# Recognizing a conserved protein from Tepidicaulis

An isoleucine on a helix of the target, a conserved protein from Tepidicaulis, touches four side chains of an 86-residue minibinder at once. Around it lie prolines, leucines and several charged residues. All structures and binding effects described here are a model's predictions, presumably reasonable but unmeasured.

Target sequence: MDVPLHPLTIQLHDYWREKAAGRAMPDRTDIDPIEIPRLLPNILLVNSLTAEGDFRVRLFGSELAYLTGEERTGTGRTEIGRNRPPELAQKSQERWKVVITRLVAAQAPLFLRTRMDYHADNHRVLHIAALPLSAGTPGRMEQAIGLMATEA

Starting binder: MSKIEKLLYRAKEVYKWYGDDYEEFIKSLYRLVDLFKKENGISDDDFSVDDLAEIVLIWLYKNKIVSGKVFKELIKYLKKYAKKRR

This is the structural model for those sequences.
């Protein structure tokens, strides 16, 4: 059983559960950015999810762009890191493939704590939350809202 | 960091959330500005909600977060929404 361990992943998970209101997941339209302004820089929103772990980034918060060194809004999984050495790009792409595959299979919140060995920065540990969202059809996972934050 | 800078930074993230949905962004911007005024004790005698919303849009343009074309569209939606509030 995965549990959130970072203050920001905990806050997003609590908000997500509140919006679900007893349902398996909230709808994309249940999420109100004005209710979570402090989380927004660390949030990503993904759609076009497949059982094979592919997806597209609809929204990539400003802190995430800073941490990764790339703006990912509008990109697909296989485009991540294309301006970096190929082996680093491939490792990042495969990590996200695993995360999304697990999220699609579980249809439930997923939390990870991992090392950022594949990025050229000094932050060693990254907390990730991936939470399912419906998009017009109740109970049917169509999108996901996520959050990434480094340990202090 | 100044109170106004916190508003501006958060408005940037809200803009990113809505993207091309300018009407929903403007509605949410007014909500964000209302919250900002409440949290900081800013009265309508000092700055109206309309004044602060316009200041945010100008800042987004001056800091190249939005293009001149997008800025003009956002100003149109701002004026339209301001009229509807009466």
């Amino acid at each position: 059983m995965d549990v959130p361990l970072h203050p920001l992943t905990i806050q997003l998970h609590d908000y997500w559960r509140e919006k679900a209101a007893g349902r398996a997941m909230p709808d994309r339209t249940d999420i109100d950015p004005i209710e979570i302004p402090r989380l927004l820089p660390n949030i990503l929103l993904v759609n076009s999810l497949t059982a094979e772990g592919d997806f597209r980034v609809r929204l990539f918060g400003s802190e995430l762009a800073y941490l990764t060194g790339e703006e990912r809004t509008g990109t697909g999984r296989t485009e991540i890191g294309r301006n970096r050495p190929p082996e680093l790009a491939q490792k990042s792409q495969e990590r996200w493939k695993v995360v999304i595959t697990r999220l699609v299979a579980a249809q439930a919140p997923l939390f990870l704590r991992t090392r950022m060995d594949y990025h050229a920065d000094n932050h060693r540990v990254l907390h990730i939350a991936a939470l399912p969202l419906s998009a017009g059809t109740p109970g049917r996972m169509e999108q996901a809202i996520g959050l990434m934050a480094t340990e202090a | 960091m100044s109170k106004i800078e916190k508003l501006l930074y958060r408005a940037k993230e809200v803009y990113k959330w809505y993207g091309d949905d300018y009407e929903e962004f403007i509605k949410s911007l007014y909500r964000l500005v209302d919250l900002f005024k409440k949290e900081n004790g800013i009265s309508d005698d000092d700055f109206s909600v309309d004044d602060l919303a316009e200041i945010v849009l100008i800042w987004l343009y001056k800091n190249k977060i939005v293009s001149g074309k997008v800025f003009k569209e956002l100003i149109k939606y701002l004026k339209k929404y301001a009229k509807k509030r009466r």

The binder meets this site with its first two helices. Every mutation is in the binder, and each variant is made from, and compared with, the best design so far.

## 1. R10M + W17Q

Both positions are on the binder's first helix. Arg10 rests against target Pro37, close to the like-charged Arg38. Trp17 lies against target Ile31, Pro33, Leu40 and Leu59, and its backbone hydrogen-bonds to target Arg58.

Carrying R10M + W17Q, the binder is predicted to attach far less firmly. No reliable bound arrangement emerges. A small, polar glutamine probably cannot cover the nonpolar surface that the indole ring spans, although R10M may contribute.

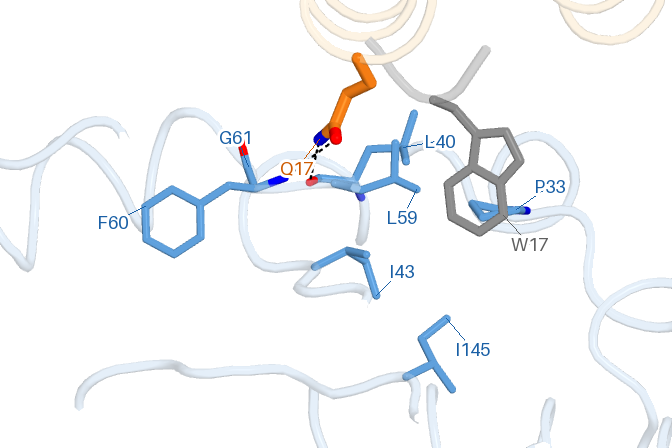
W17Q near target Pro33, Leu40 and Leu59, with the old side chain gray, the new one orange and target residues blue. Throughout, dashed lines are the polar contacts of just the one model drawn; some don't hold up in repeat predictions, and the text doesn't count them.

## 2. E13S + R31Q + L32F

Glu13, on the first helix, touches target Leu40 and Pro41 and hydrogen-bonds to both the side chain and backbone of Ser62. On the second helix, Arg31 forms a salt bridge with target Asp32, and both Arg31 and Leu32 touch target Ile34.

These mutations greatly weaken predicted affinity, leaving the binder's placement uncertain. Serine is probably too short for glutamate's hydrogen bonds, glutamine cannot form a salt bridge, and phenylalanine adds bulk. Any of these could be responsible.

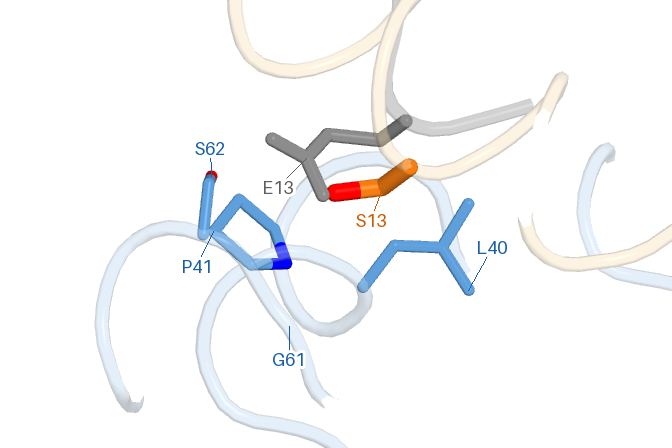
E13S beside target Leu40, Pro41 and Ser62.

## 3. E13D + K16L

Glu13, the partner of target Ser62, is shortened by one carbon. Lys16, one turn along the helix, hydrogen-bonds to the backbone of target Phe60 and forms a salt bridge with target Glu71.

Applied to this binder, the pair yields a much looser binder in the model. Asp13 retains only the contact with target Leu40. Leu16 loses both of lysine's interactions, though its backbone bonds to target Arg58, and Trp17 gains target Ile145. These gains apparently cannot replace the lost polar network. At position 13, keeping the charge does not preserve the hydrogen bonds.

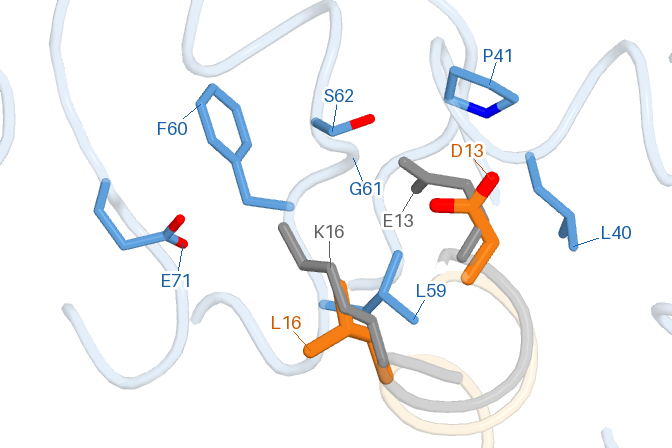
E13D + K16L with target Leu40, Phe60, Ser62 and Glu71.

## 4. R10E + K12R + R31L

Arg10 contacts target Pro37, Lys12 on the same helix only grazes target Ser62, and Arg31 pairs with target Asp32 while leaning on Ile34.

Set against the best design so far, this variant is predicted to be a far weaker binder. Glu10 and Arg12 make much the same contacts as their predecessors. Leu31 still touches target Ile34 but cannot form the salt bridge, and binder Val14, Ser28 and Leu32 all lose hold of Ile34. The salt bridge may help seat that whole cluster.

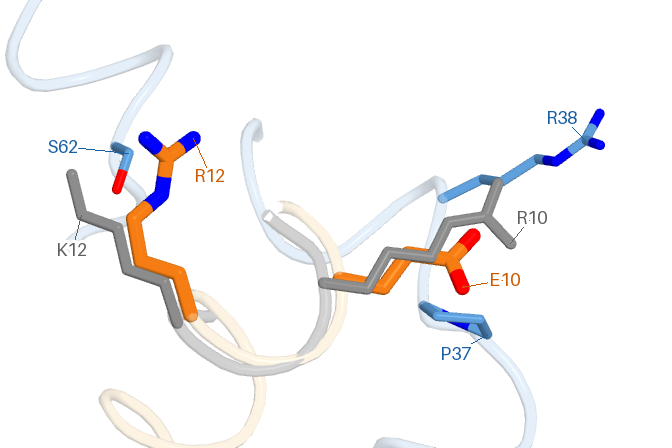
R10E + K12R near target Pro37, Arg38 and Ser62.

## 5. Y18F + I58D

Tyr18, on the first helix, lies against target Pro33. Ile58, on the third, has no lasting contact with the target.

The Y18F + I58D variant gains predicted affinity and becomes the best design so far, so both mutations are carried forward. Phe18 keeps the proline contact, and Asp58 stays clear of the target. Aromatic rings stack well on proline, and dropping the hydroxyl may suit this nonpolar spot. Yet the contacts do not explain the gain, and neither mutation can claim it alone.

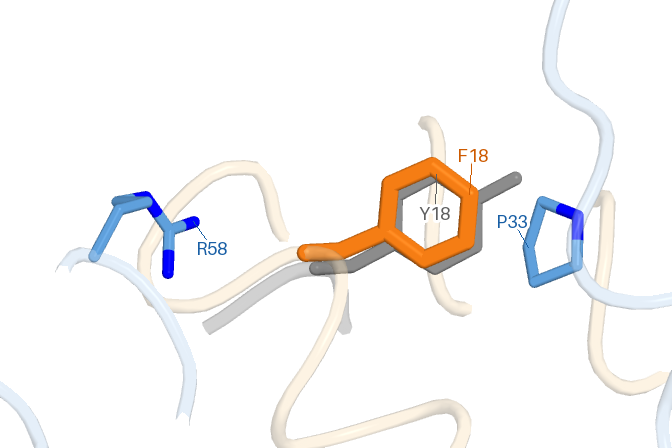
Y18F beside target Pro33 and Arg58.

## 6. R10K + D45E

Both mutations conserve charge. Arg10 sits against target Pro37, while Asp45 is in a binder loop with no stable target partner.

For R10K + D45E, predicted binding worsens. Lys10 still meets Pro37, and Glu45 gains no partner, so the contacts offer little explanation. Arginine's broad, flat end may cover the proline better than lysine does.

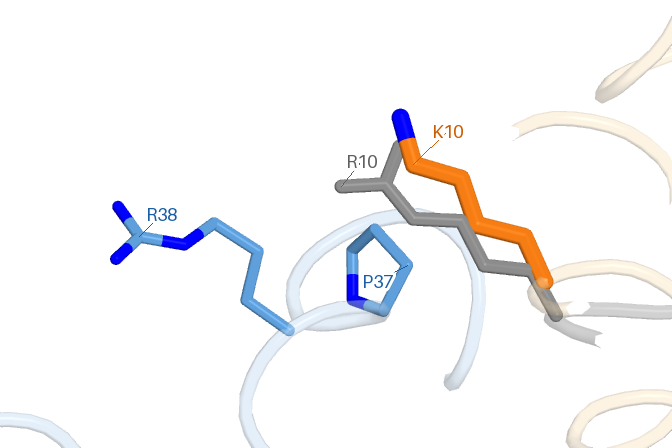
R10K near target Pro37 and Arg38.

## 7. R10I + E13R + R31N

This variant replaces three charged binder residues: Arg10 at target Pro37, Glu13 at target Ser62, and Arg31 at target Asp32 and Ile34.

With these mutations, the binder is expected to attach much less firmly, and the model cannot place it with confidence. Arginine cannot accept hydrogen bonds as glutamate does, and asparagine lacks the reach and charge of Arg31. Two polar anchors are probably lost together.

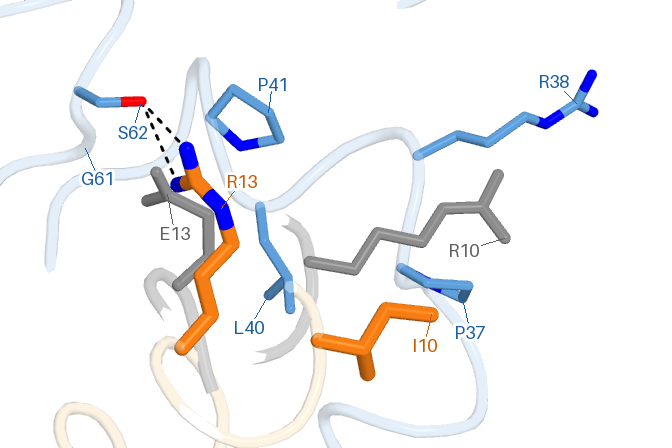
E13R + R10I with target Pro37, Leu40, Pro41 and Ser62.

## 8. G19R + F36L

Gly19, in the loop after the first helix, just brushes target Arg58. Phe36, on the second helix, makes no sustained target contact.

The pair leaves predicted affinity about as it is and is not kept. Leu36 gains no contact, but Arg19 lies along target Arg58 and hydrogen-bonds to its backbone. This also brings two positive charges together, which may cancel the benefit.

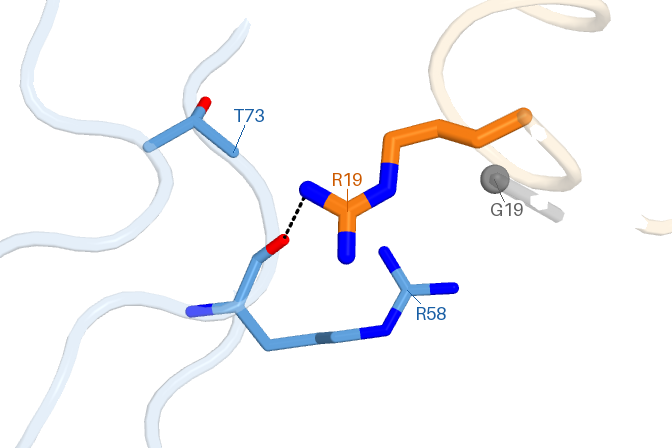
G19R near target Arg58 and Thr73.

## 9. K6L + D45E

Neither Lys6, early in the first helix, nor the loop residue Asp45 engages the target consistently.

Applied together, the mutations yield a binder predicted to be roughly equivalent to the best design so far, which is retained. Neither new side chain finds a partner. Since D45E is tolerated here, R10K is the likelier cause of the loss in variant 6.

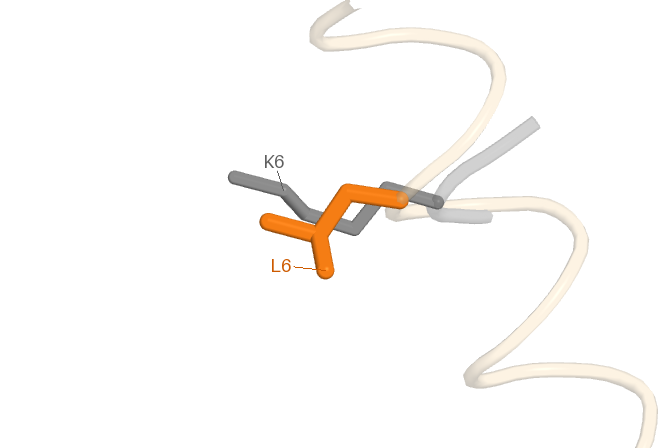
K6L, with no target residue close enough to be drawn.

## 10. R10E + K16R

Arg10 touches target Pro37. Lys16 reaches across target Leu59, bonding to the Phe60 backbone and pairing with Glu71.

Compared with the best design so far, this variant is a much weaker binder in the prediction. Glu10 keeps Pro37. Arg16 preserves both polar interactions and adds a hydrogen bond to target Thr73, but gives up Leu59, while binder Lys6 now approaches the like-charged target Arg38. These changes hardly explain so large a loss. R10E, shared with variant 4, is a suspect, even though target Arg38 might seem to invite an acid.

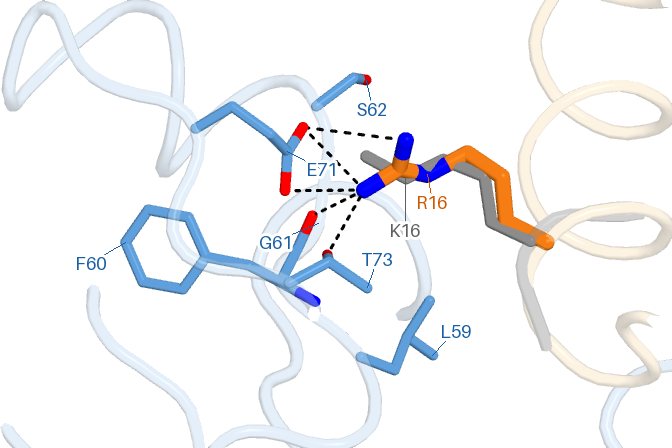
K16R with target Leu59, Phe60, Glu71 and Thr73.

## 11. R10Q + S28Y + R31E

Arg10 meets target Pro37. Ser28 and Arg31, on the second helix, both touch target Ile34, and Arg31 also pairs with Asp32.

The variant loses a great deal of predicted affinity, and no dependable complex is obtained. Glu31 would face target Asp32 with the same charge, and tyrosine may be too large for the serine's place. The share due to R10Q is unknown.

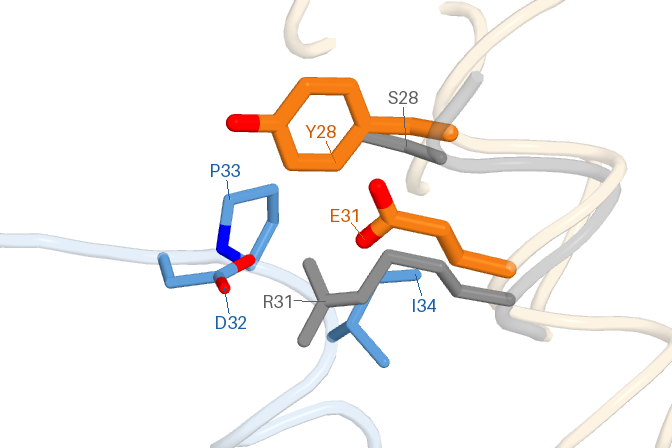
S28Y + R31E near target Asp32, Pro33 and Ile34.

## 12. W17Y + R31I

In the best design so far, Trp17 contacts target Ile31, Pro33, Leu40, Leu45 and Leu59. Arg31 spans target Asp32 and Ile34.

With W17Y + R31I, computed binding worsens sharply, and the binding mode is unresolved. Tyrosine is aromatic but smaller, and may fill the nonpolar pocket poorly. Isoleucine, like leucine earlier, offers no charge to target Asp32.

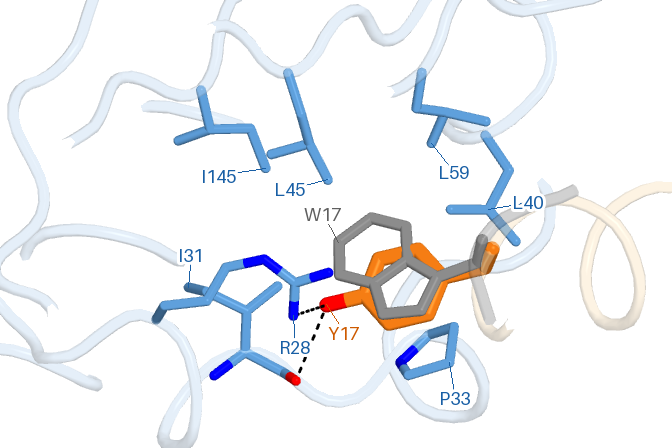
W17Y among target Ile31, Pro33, Leu40, Leu45 and Leu59.

## 13. R10H + E13Y + W17Y

These positions form a stripe along the first helix. Arg10 faces target Pro37, Glu13 bonds to target Ser62, and Trp17 occupies the pocket beside target Leu40.

Carrying all three mutations, the binder is predicted to hold far less firmly, with no trustworthy placement. Tyr13 probably cannot reproduce the carboxylate's hydrogen bonds, while the other two mutations reshape neighboring contacts. Their effects cannot be separated.

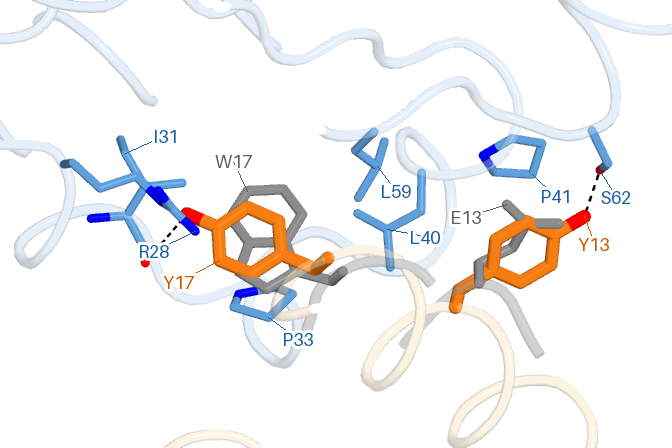
W17Y + E13Y with target Pro33, Leu40, Leu59 and Ser62.

## 14. R10Q + E13K + L32F

Binder Arg10 and Leu32 touch target Pro37 and Ile34, respectively, while Glu13 hydrogen-bonds to target Ser62.

This combination markedly weakens expected affinity, and the model settles on no convincing complex. Lysine puts a hydrogen-bond donor where an acceptor seems to be needed. Phe32 may also crowd target Ile34, but here, as in variant 2, it accompanies the loss of Glu13.

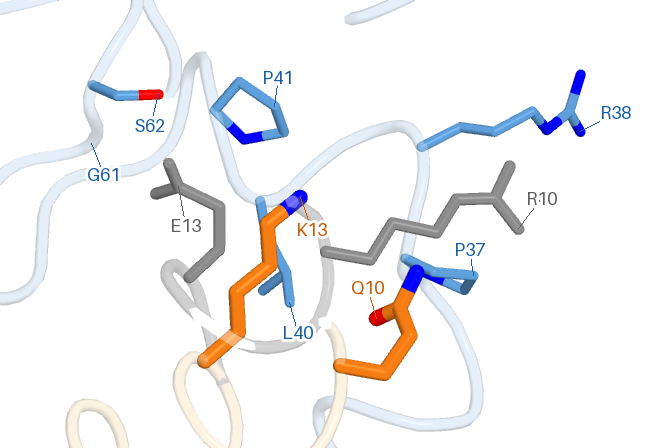
E13K + R10Q near target Pro37, Arg38, Leu40 and Ser62.

## 15. R10K + E13M

Arg10 leans on target Pro37. Glu13 combines contacts to target Leu40 and Pro41 with its bonds to Ser62.

These mutations yield a far looser binder, by prediction. Lys10 only skims target Pro37 and Leu40. Met13 nestles against target Leu40, Leu59 and Gly61, but the Ser62 bonds are gone. The loss exceeds that of variant 6, which also carries R10K, suggesting that nonpolar contact is a poor substitute for those bonds.

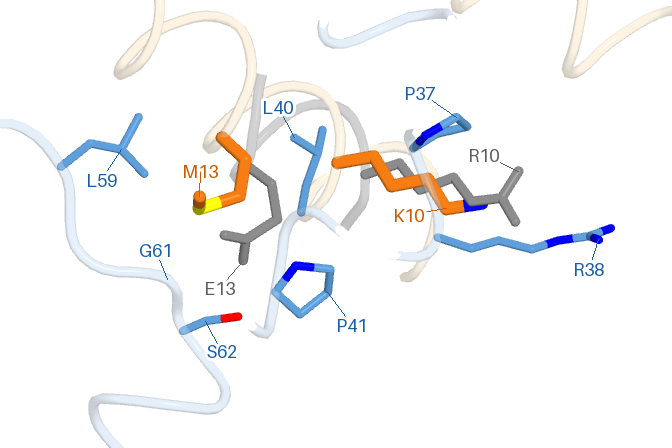
E13M + R10K with target Pro37, Leu40, Leu59, Gly61 and Ser62.

## 16. F18I + R31E

Phe18 covers target Pro33, and Arg31 engages the adjacent target residues Asp32 and Ile34.

Against the best design so far, this variant is computed to be a much weaker binder. Ile18 no longer holds Pro33. Glu31 loses Ile34 and sits near the like-charged Asp32, and binder Lys16 slips off target Leu59. Repulsion and the missing ring are both plausible causes.

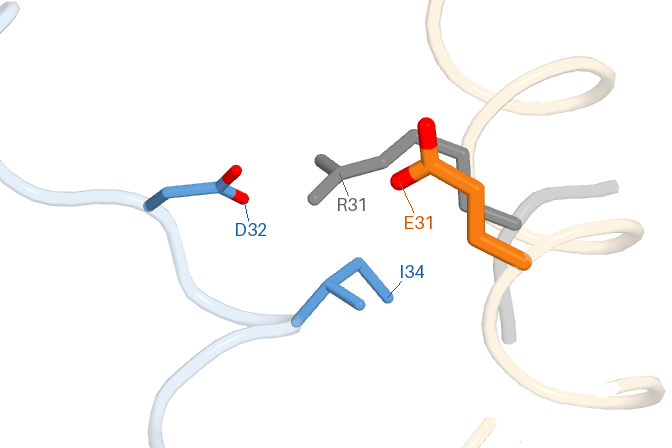
R31E beside target Asp32 and Ile34.

## 17. S28N + L35K + Y81E

On the second helix, Ser28 touches target Ile34, which Leu35 only just reaches. Tyr81, on the fourth helix, has no persistent target contact.

The variant gains predicted affinity and becomes the best design so far, with all three mutations carried forward. Asn28 keeps the Ile34 contact, Glu81 remains off the interface, and Lys35 forms a hydrogen bond to the backbone of target Ile34. Binder Lys16 loses target Leu59, so that contact appears dispensable. The new bond is a plausible source of the gain, though L35K is not tested alone.

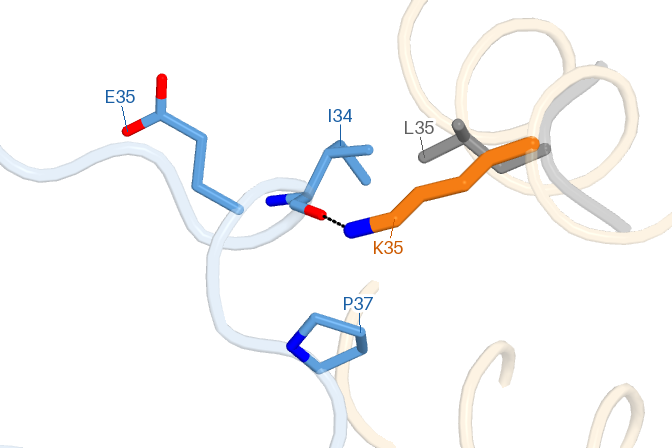
L35K near target Ile34, Glu35 and Pro37.

## 18. F18Y + R31E + K35H

Phe18 rests against target Pro33, Arg31 pairs with target Asp32 and touches Ile34, and Lys35 bonds to the Ile34 backbone.

For this combination, predicted binding worsens greatly. Tyr18 keeps Pro33, and Glu31 still touches Ile34 but confronts Asp32 with a like charge. The shorter His35 loses the hydrogen bond and scarcely reaches Ile34. Losing both polar interactions probably matters more than restoring the hydroxyl.

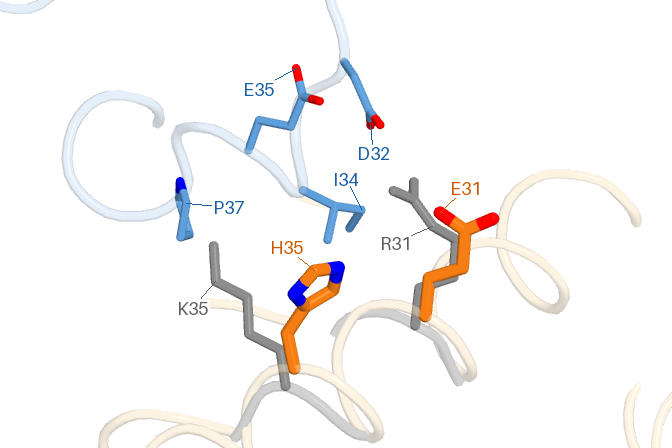
R31E + K35H with target Asp32, Ile34, Glu35 and Pro37.

## The best design

The best design overall is variant 17, which carries Y18F + S28N + L35K + I58D + Y81E. It is predicted to bind better than the starting design, and its interface is modelled with confidence.

Final binder: MSKIEKLLYRAKEVYKWFGDDYEEFIKNLYRLVDKFKKENGISDDDFSVDDLAEIVLDWLYKNKIVSGKVFKELIKYLKKEAKKRR

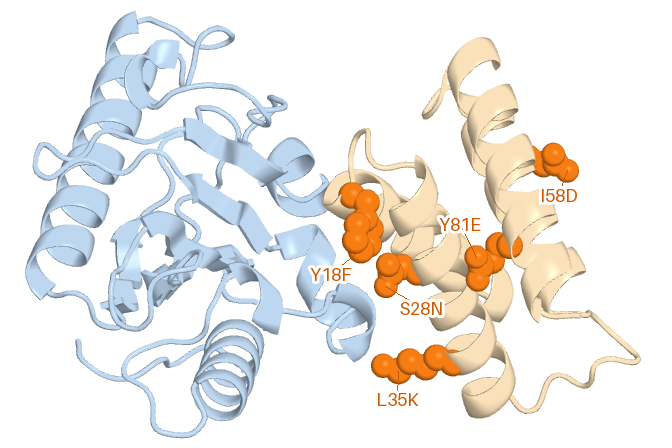
The final complex, with the target pale blue, the binder pale orange and side chains that differ from the start as orange spheres.

## What the target wants

Because the mutations come in groups, the preferences at individual positions are inferences. On the binder's first helix, the predictions favor tryptophan at 17, filling the pocket formed by target Arg28, Ile31, Pro33, Leu40, Leu45 and Leu59. They favor glutamate at 13, with the length and acceptor atoms to bond to target Ser62. Supporting these are arginine at 10 against target Pro37, lysine at 16 for target Glu71 and the Phe60 backbone, and an aromatic ring at 18 on target Pro33, phenylalanine in the best design.

On the second helix, the predictions favor arginine at 31 for the salt bridge to target Asp32. Binder Asn28 and Leu32, joined by Val14 from the first helix, surround target Ile34 with modestly sized side chains, and Lys35 reaches its backbone.

The changes to avoid are a smaller residue at 17, a shortened, neutral or positive one at 13, an acid or neutral residue at 31, and replacement of Arg10. Large aromatics at 28 and 32 are also suspect. Binder positions 6, 19, 36 and 45 appear tolerant, but the mutations tried there bring no predicted gain.